An arginine on one helix of the target, the cell cycle regulator GcrA, met a pair of acidic binder side chains at a site that ran on across a loop to an acidic helical surface. The binder was an 82-residue helical miniprotein. All structures and effects on binding described here came from prediction, not from laboratory measurement.

Target sequence: MSKVINYTVEQTESLKSDYLAGVSVETIANAMGKSVRSVVAKLSREGVYTPKAYVGKSGEKPVKKDTVADAIGAVLNMSEPEIESLTKANKTALSKIFVALANSKPV

Starting binder sequence: SRLALKMELESLIRKVRELANGPDPNSPEARRKIEMYVEDALDLLAYMRVLIIENGEDGVFSSEMVRENKREMERYKRWLQQ

Folding the sequences together gives this model.
Amino acid sequence: MSKVINYTVEQTESLKSDYLAGVSVETIANAMGKSVRSVVAKLSREGVYTPKAYVGKSGEKPVKKDTVADAIGAVLNMSEPEIESLTKANKTALSKIFVALANSKPV
Amino acid sequence: SRLALKMELESLIRKVRELANGPDPNSPEARRKIEMYVEDALDLLAYMRVLIIENGEDGVFSSEMVRENKREMERYKRWLQQ
Repeated sequence: MSKVINYTVEQTESLKSDYLAGVSVETIANAMGKSVRSVVAKLSREGVYTPKAYVGKSGEKPVKKDTVADAIGAVLNMSEPEIESLTKANKTALSKIFVALANSKPV
Repeated sequence: SRLALKMELESLIRKVRELANGPDPNSPEARRKIEMYVEDALDLLAYMRVLIIENGEDGVFSSEMVRENKREMERYKRWLQQ
């Protein structure tokens, strides 16, 4: 039908539940007949997608503050207004926060 | 490719702007098309954001560009809700 309703409410609930249970986006996409790009986009817009953090020491003096803020927001599943507020913070502070998140280990 | 994604986004945004600035932007047909292109653009922007976070910026598109375009599309989405 319309592209406006690419995922029904039931499909949206199912893909979120599967993802949070640890099912890969590739598996979800195959099961639903959707592209991986579409599934990643939908999970991201629903606020549940957790991007793979960029490798370990990436917080060393990143070139752009906005990228650091986005990386923090993705790890913490923050909203656009929350990320925008982060971009107002000092770049060194954001870099330290990101390094801590990238190195975080369960207690 | 990232260039292909950027070109796809630019095409979607252009279509939104052309309809919104066209002769009859509030017609039911125009509003349905704007909504369709806005949703497609927001999907693409969400995917582009994930690419930047996972693989870094490569000079084709940036976190700033993605956020700026997301704000524009969300403005159209709010306008459609009126």

That arginine, Arg45, paired with Glu39 and Asp43 of binder helix 2, while helix 3 faced the target's Asp66, Asp70 and Glu80. Each variant was made from the best design so far and compared with it.

The first variant combined E39W and D40Q, and its predicted affinity was far lower. Binder Glu39 had formed a salt bridge and a backbone hydrogen bond with target Arg45, and Asp40 a salt bridge with target Lys3. Neutral replacements could not supply that charge pairing, and no reliable complex was modelled.

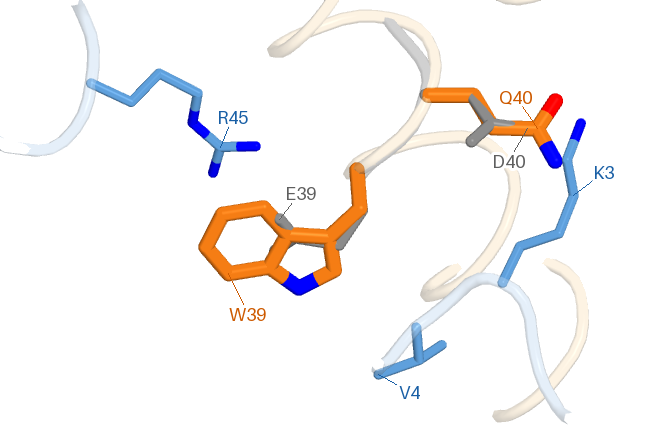
E39W and D40Q on the earlier pose near target Lys3 and Arg45, with old side chains gray, new ones orange and target residues blue. Each close-up shows one of several predicted models, with close polar atoms joined by dashes; a bond that most other predictions lack is treated as absent in the text.

With R32E, E64K and R71L, predicted binding was stronger. Glu32 in helix 2 gained contact with target Ser2. In helix 3, Lys64 packed against target Asp66, removing a like-charge pairing, and Leu71 traded a salt bridge with target Glu84 for packing on Glu80. Binder Ile53 also gained a backbone hydrogen bond with target Val55. Relief of repulsion plausibly helped, although no substitution was isolated. All three were carried forward.

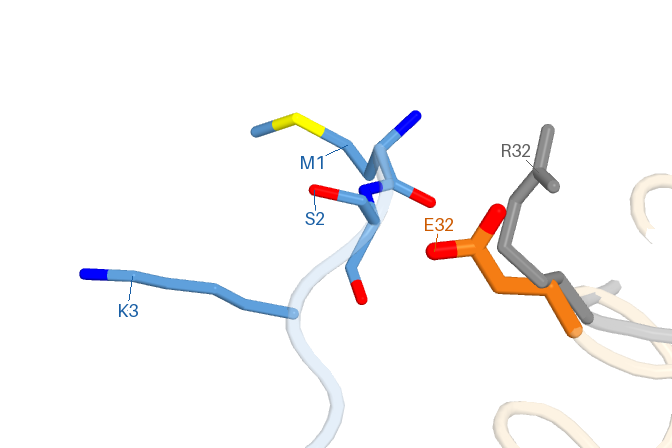
R32E beside target Met1, Ser2 and Lys3.

N55F with K64N gave a much poorer predicted binder. Asn55 in helix 2 had only grazed target Val55, whereas binder Lys64 had rested on Asp66; neither replacement kept a steady contact. The binder shifted, losing its Arg49 salt bridge to target Asp70, its Ile52 packing on Thr67 and its backbone bond to Val55.

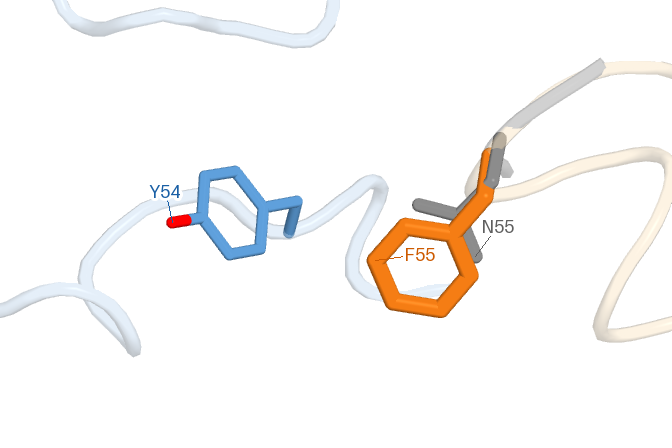
N55F near target Tyr54, with the old binder laid onto the new pose.

The variant carrying V50S, E57W and R67D was predicted to bind far worse. Binder Val50 had packed on target Val40 and Tyr49, and the loop residue Glu57 had bonded to target Lys64 and Thr67. Binder Arg67 had bridged Asp66, Asp70 and Glu80, where an aspartate would probably be repelled. No dependable pose emerged, and any of the three could have contributed.

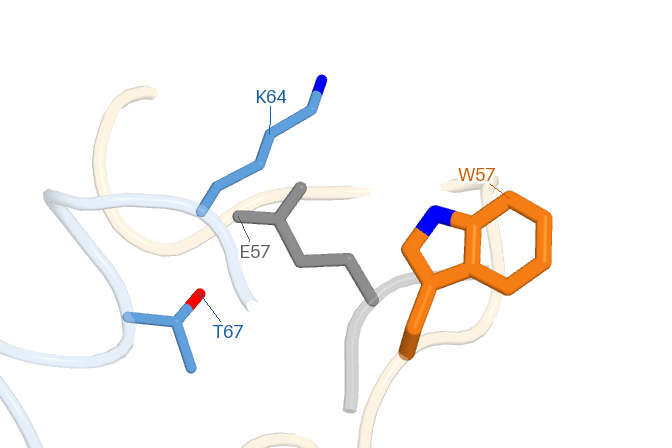
E57W on the earlier pose beside target Lys64 and Thr67.

R49K and I53Y, both in helix 2, were far inferior by the score. Lysine retained the charge of binder Arg49 but not its bonds to target Asp70, perhaps because it lacks arginine's broad hydrogen-bonding group. Ile53 had packed on target Pro51, Tyr54 and Asp70; the bulkier tyrosine kept only Pro51, and the pose moved.

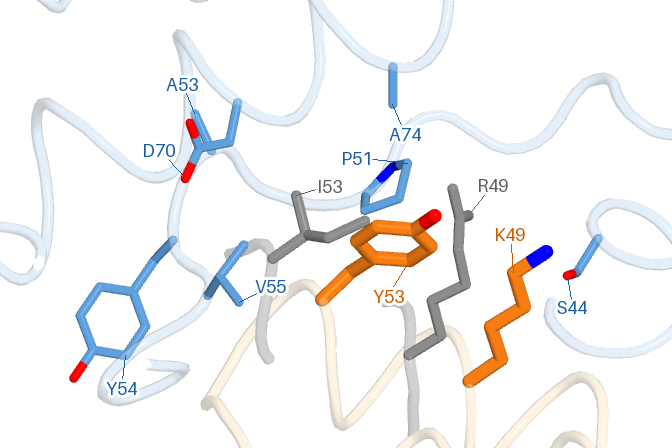
I53Y and R49K near target Pro51, Tyr54, Val55 and Asp70.

For Y47H, I53R and K64N together, predicted affinity was much lower. Tyr47 in helix 2 had covered target Arg37 and Val40. The variant shrank that ring, put a charge in place of Ile53's nonpolar packing and removed the lysine facing target Asp66. Without a credible modelled complex, these effects could not be separated.

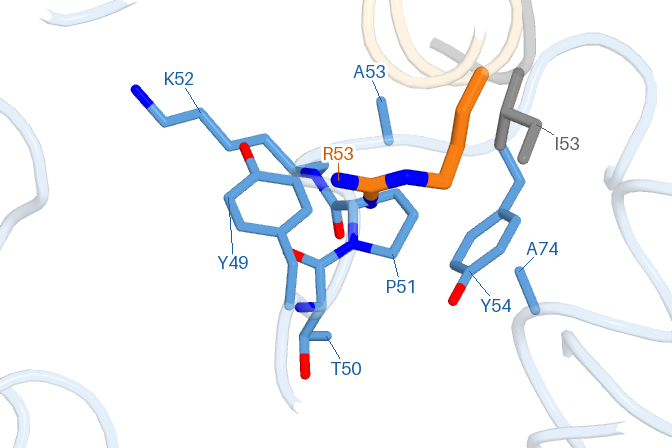
I53R on the earlier pose near target Tyr49, Pro51 and Tyr54.

E57K alone made predicted binding weaker. The binder's loop glutamate had formed a salt bridge with target Lys64 and a hydrogen bond with Thr67, but the lysine merely brushed Lys64, consistent with repulsion between positive charges. The binder's Arg49 salt bridge and Ile53 backbone bond also disappeared.

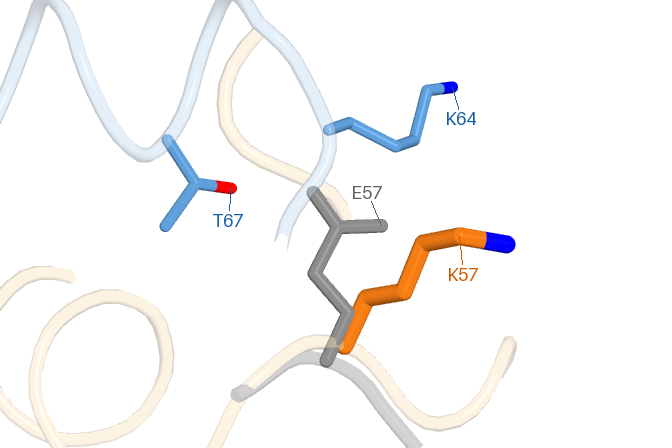
E57K beside target Lys64 and Thr67.

Combining Y47Q, E54M and K70T produced a far poorer predicted binder. Besides replacing the ring that lay on target Arg37 and Val40, it removed binder Glu54, which had hydrogen-bonded to target Tyr49 and the Lys52 backbone. Methionine is poorly suited to such bonds, and threonine could not reproduce the salt bridge from binder Lys70 to Glu80. The complex could not be placed reliably.

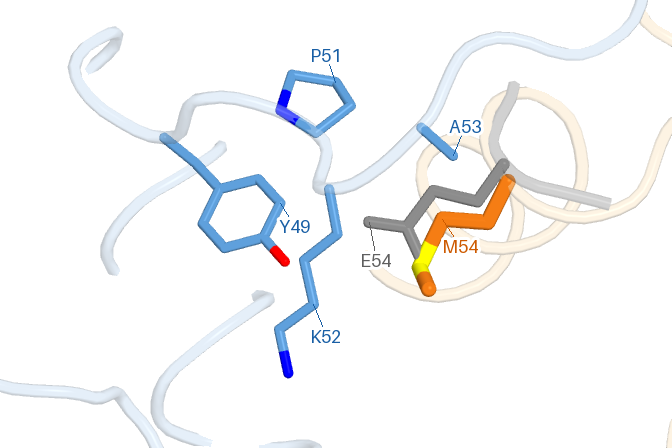
E54M on the earlier pose beside target Tyr49, Pro51 and Lys52.

On its own, K64Y was predicted to bind much worse. The tyrosine made no lasting contact with target Asp66, and the binder shifted, losing the same Arg49, Ile52 and Ile53 contacts as with N55F and K64N. A positive side chain opposite Asp66 therefore appeared to help hold this arrangement.

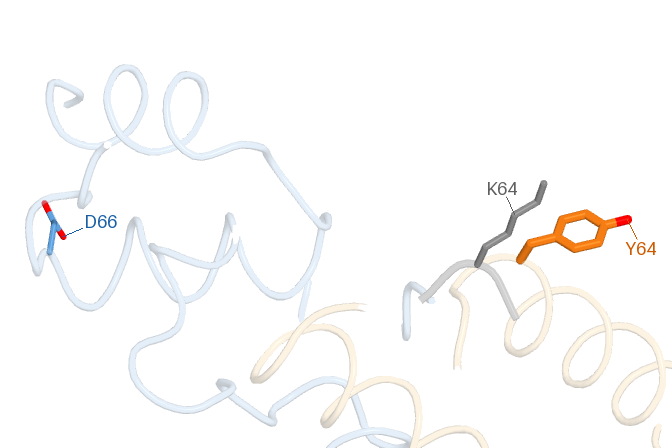
K64Y near target Asp66.

When E8T, R49V and K64A were introduced, predicted binding was far weaker. Glu8 in helix 1 had paired with target Arg37, binder Arg49 with Asp70, and binder Lys64 had touched Asp66. Each replacement was short and uncharged, which probably explained the absence of a trustworthy pose.

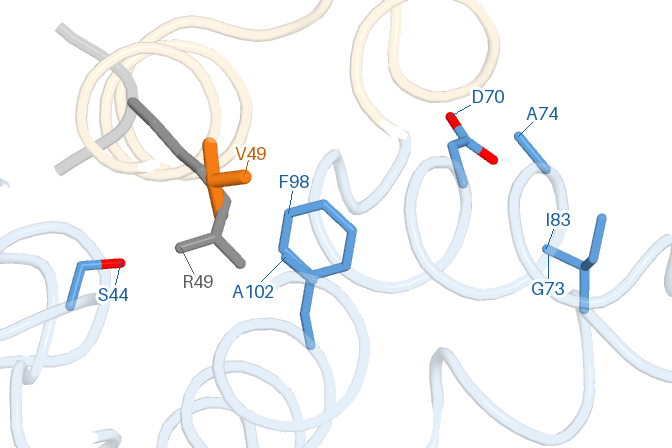
R49V near target Ser44, Asp70 and Ala74.

The single substitution E39F gave much lower predicted affinity. The salt bridge to target Arg45 was no longer possible, and no convincing complex formed. Together with the earlier tryptophan variant, this suggested that an aromatic ring could not stand in for the carboxylate.

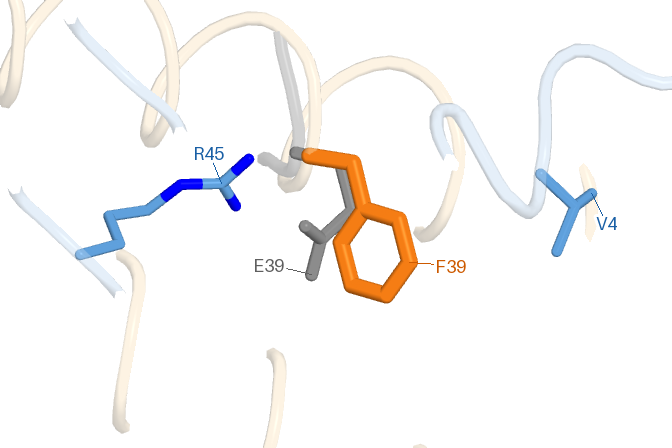
E39F beside target Val4 and Arg45.

E35Y with A46L, both in helix 2, proved greatly inferior by the score. Binder Glu35 had touched target Val4, while Ala46 had sat against Ala41 and Arg45. Leucine may have been too large for that close approach, but the pose was uncertain and the tyrosine could also have been responsible.

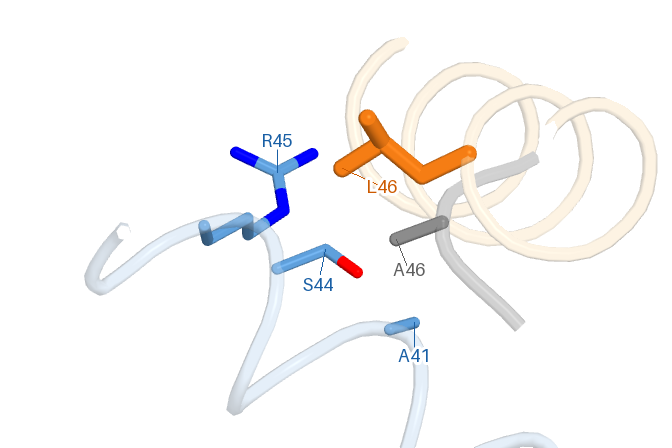
A46L beside target Ala41, Ser44 and Arg45.

L5F yielded a better predicted binder. This helix 1 residue made only marginal contact with target Arg37 as either leucine or phenylalanine, so the contacts did not explain the gain. The variant became the best design so far.

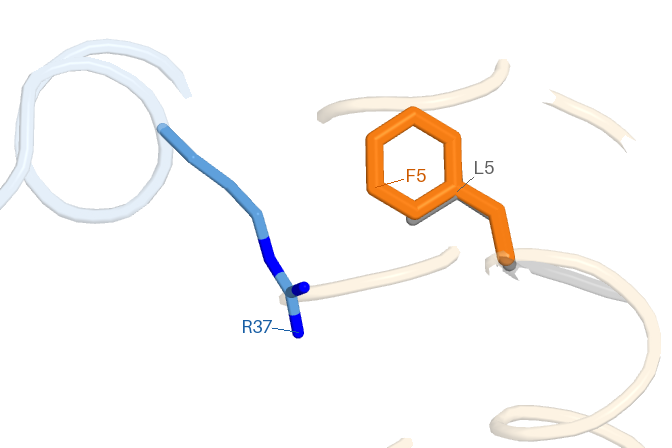
L5F near target Arg37.

The pair E54A and E57N was predicted to bind far worse. Alanine could not make the side-chain hydrogen bonds that binder Glu54 had offered the target loop around Tyr49 and Lys52, and asparagine lacked the charge that had paired Glu57 with target Lys64. The model found no secure pose.

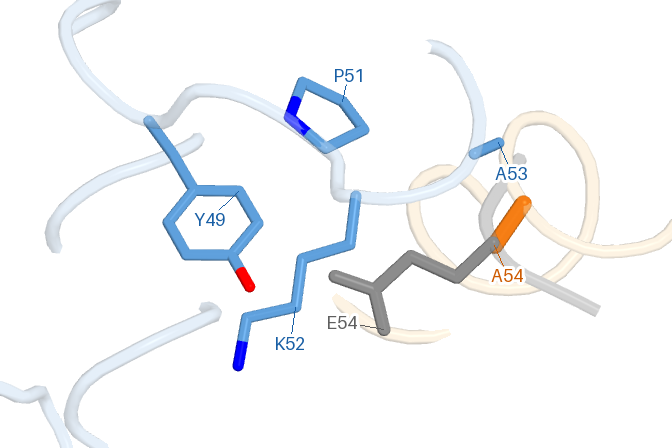
E54A beside target Tyr49, Pro51 and Lys52.

With L44Q and S63Y, predicted binding was much weaker. Leu44 in helix 2 had scarcely reached target Arg37, but Ser63 in helix 3 had nestled against Asp66 and Thr67, hydrogen-bonding to Thr67 and Asp70. Tyrosine may have crowded this spot, although the unreliable pose and the second substitution left the cause open.

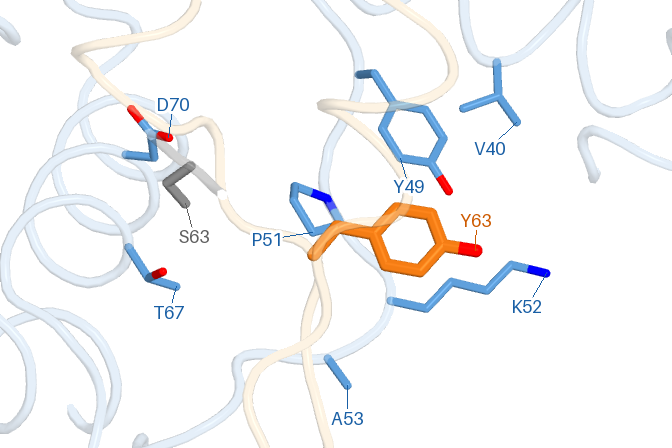
S63Y on the earlier pose near target Pro51, Thr67 and Asp70.

F5L together with E68K gave higher predicted affinity, and both were kept. The restored binder Leu5 now packed on target Arg37, while position 68 in helix 3 made no steady contact before or after. Nearby, binder Lys64 gained a salt bridge with target Asp66, and Arg67 gained packing on Glu80 and Glu84. Only E68K distinguished this variant from the design that preceded L5F, suggesting that a more positive helix 3 suited the acidic surface even without direct contact.

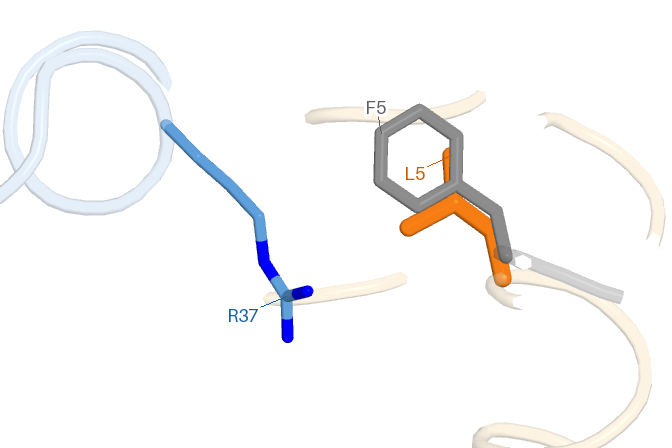
F5L near target Arg37.

This variant was the best overall. It differed from the start by R32E, E64K, E68K and R71L and was a far better predicted binder, with a confidently modelled interface.

Final binder sequence: SRLALKMELESLIRKVRELANGPDPNSPEAREKIEMYVEDALDLLAYMRVLIIENGEDGVFSSKMVRKNKLEMERYKRWLQQ

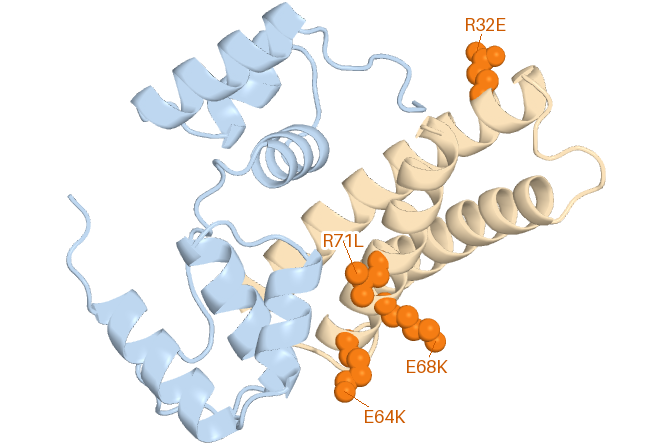
The final complex, with the target pale blue, the binder pale orange and side chains that differ from the start as orange spheres.

Overall, the predictions favored matching the target's charges region by region. Acidic binder residues faced its basic ones: Glu8 at Arg37, Glu39 and Asp43 at Arg45, and Glu57 at Lys64. Basic binder residues, namely Arg49, Lys64, Arg67 and Lys70, met the target's Asp66, Asp70 and Glu80, with Lys68 close by in helix 3. Between these regions, the best design kept small residues at binder positions 46 and 63, packing side chains at Tyr47, Val50 and Ile53, and Glu54 for hydrogen bonds to the target loop, although these were varied only in combinations.

The clearest changes to avoid, each predicted to weaken binding on its own, were phenylalanine at binder position 39, lysine at 57 and tyrosine at 64. With less certainty, the predictions also disfavored added bulk at positions 46, 53 and 63 and the loss of arginine at 49 or 67.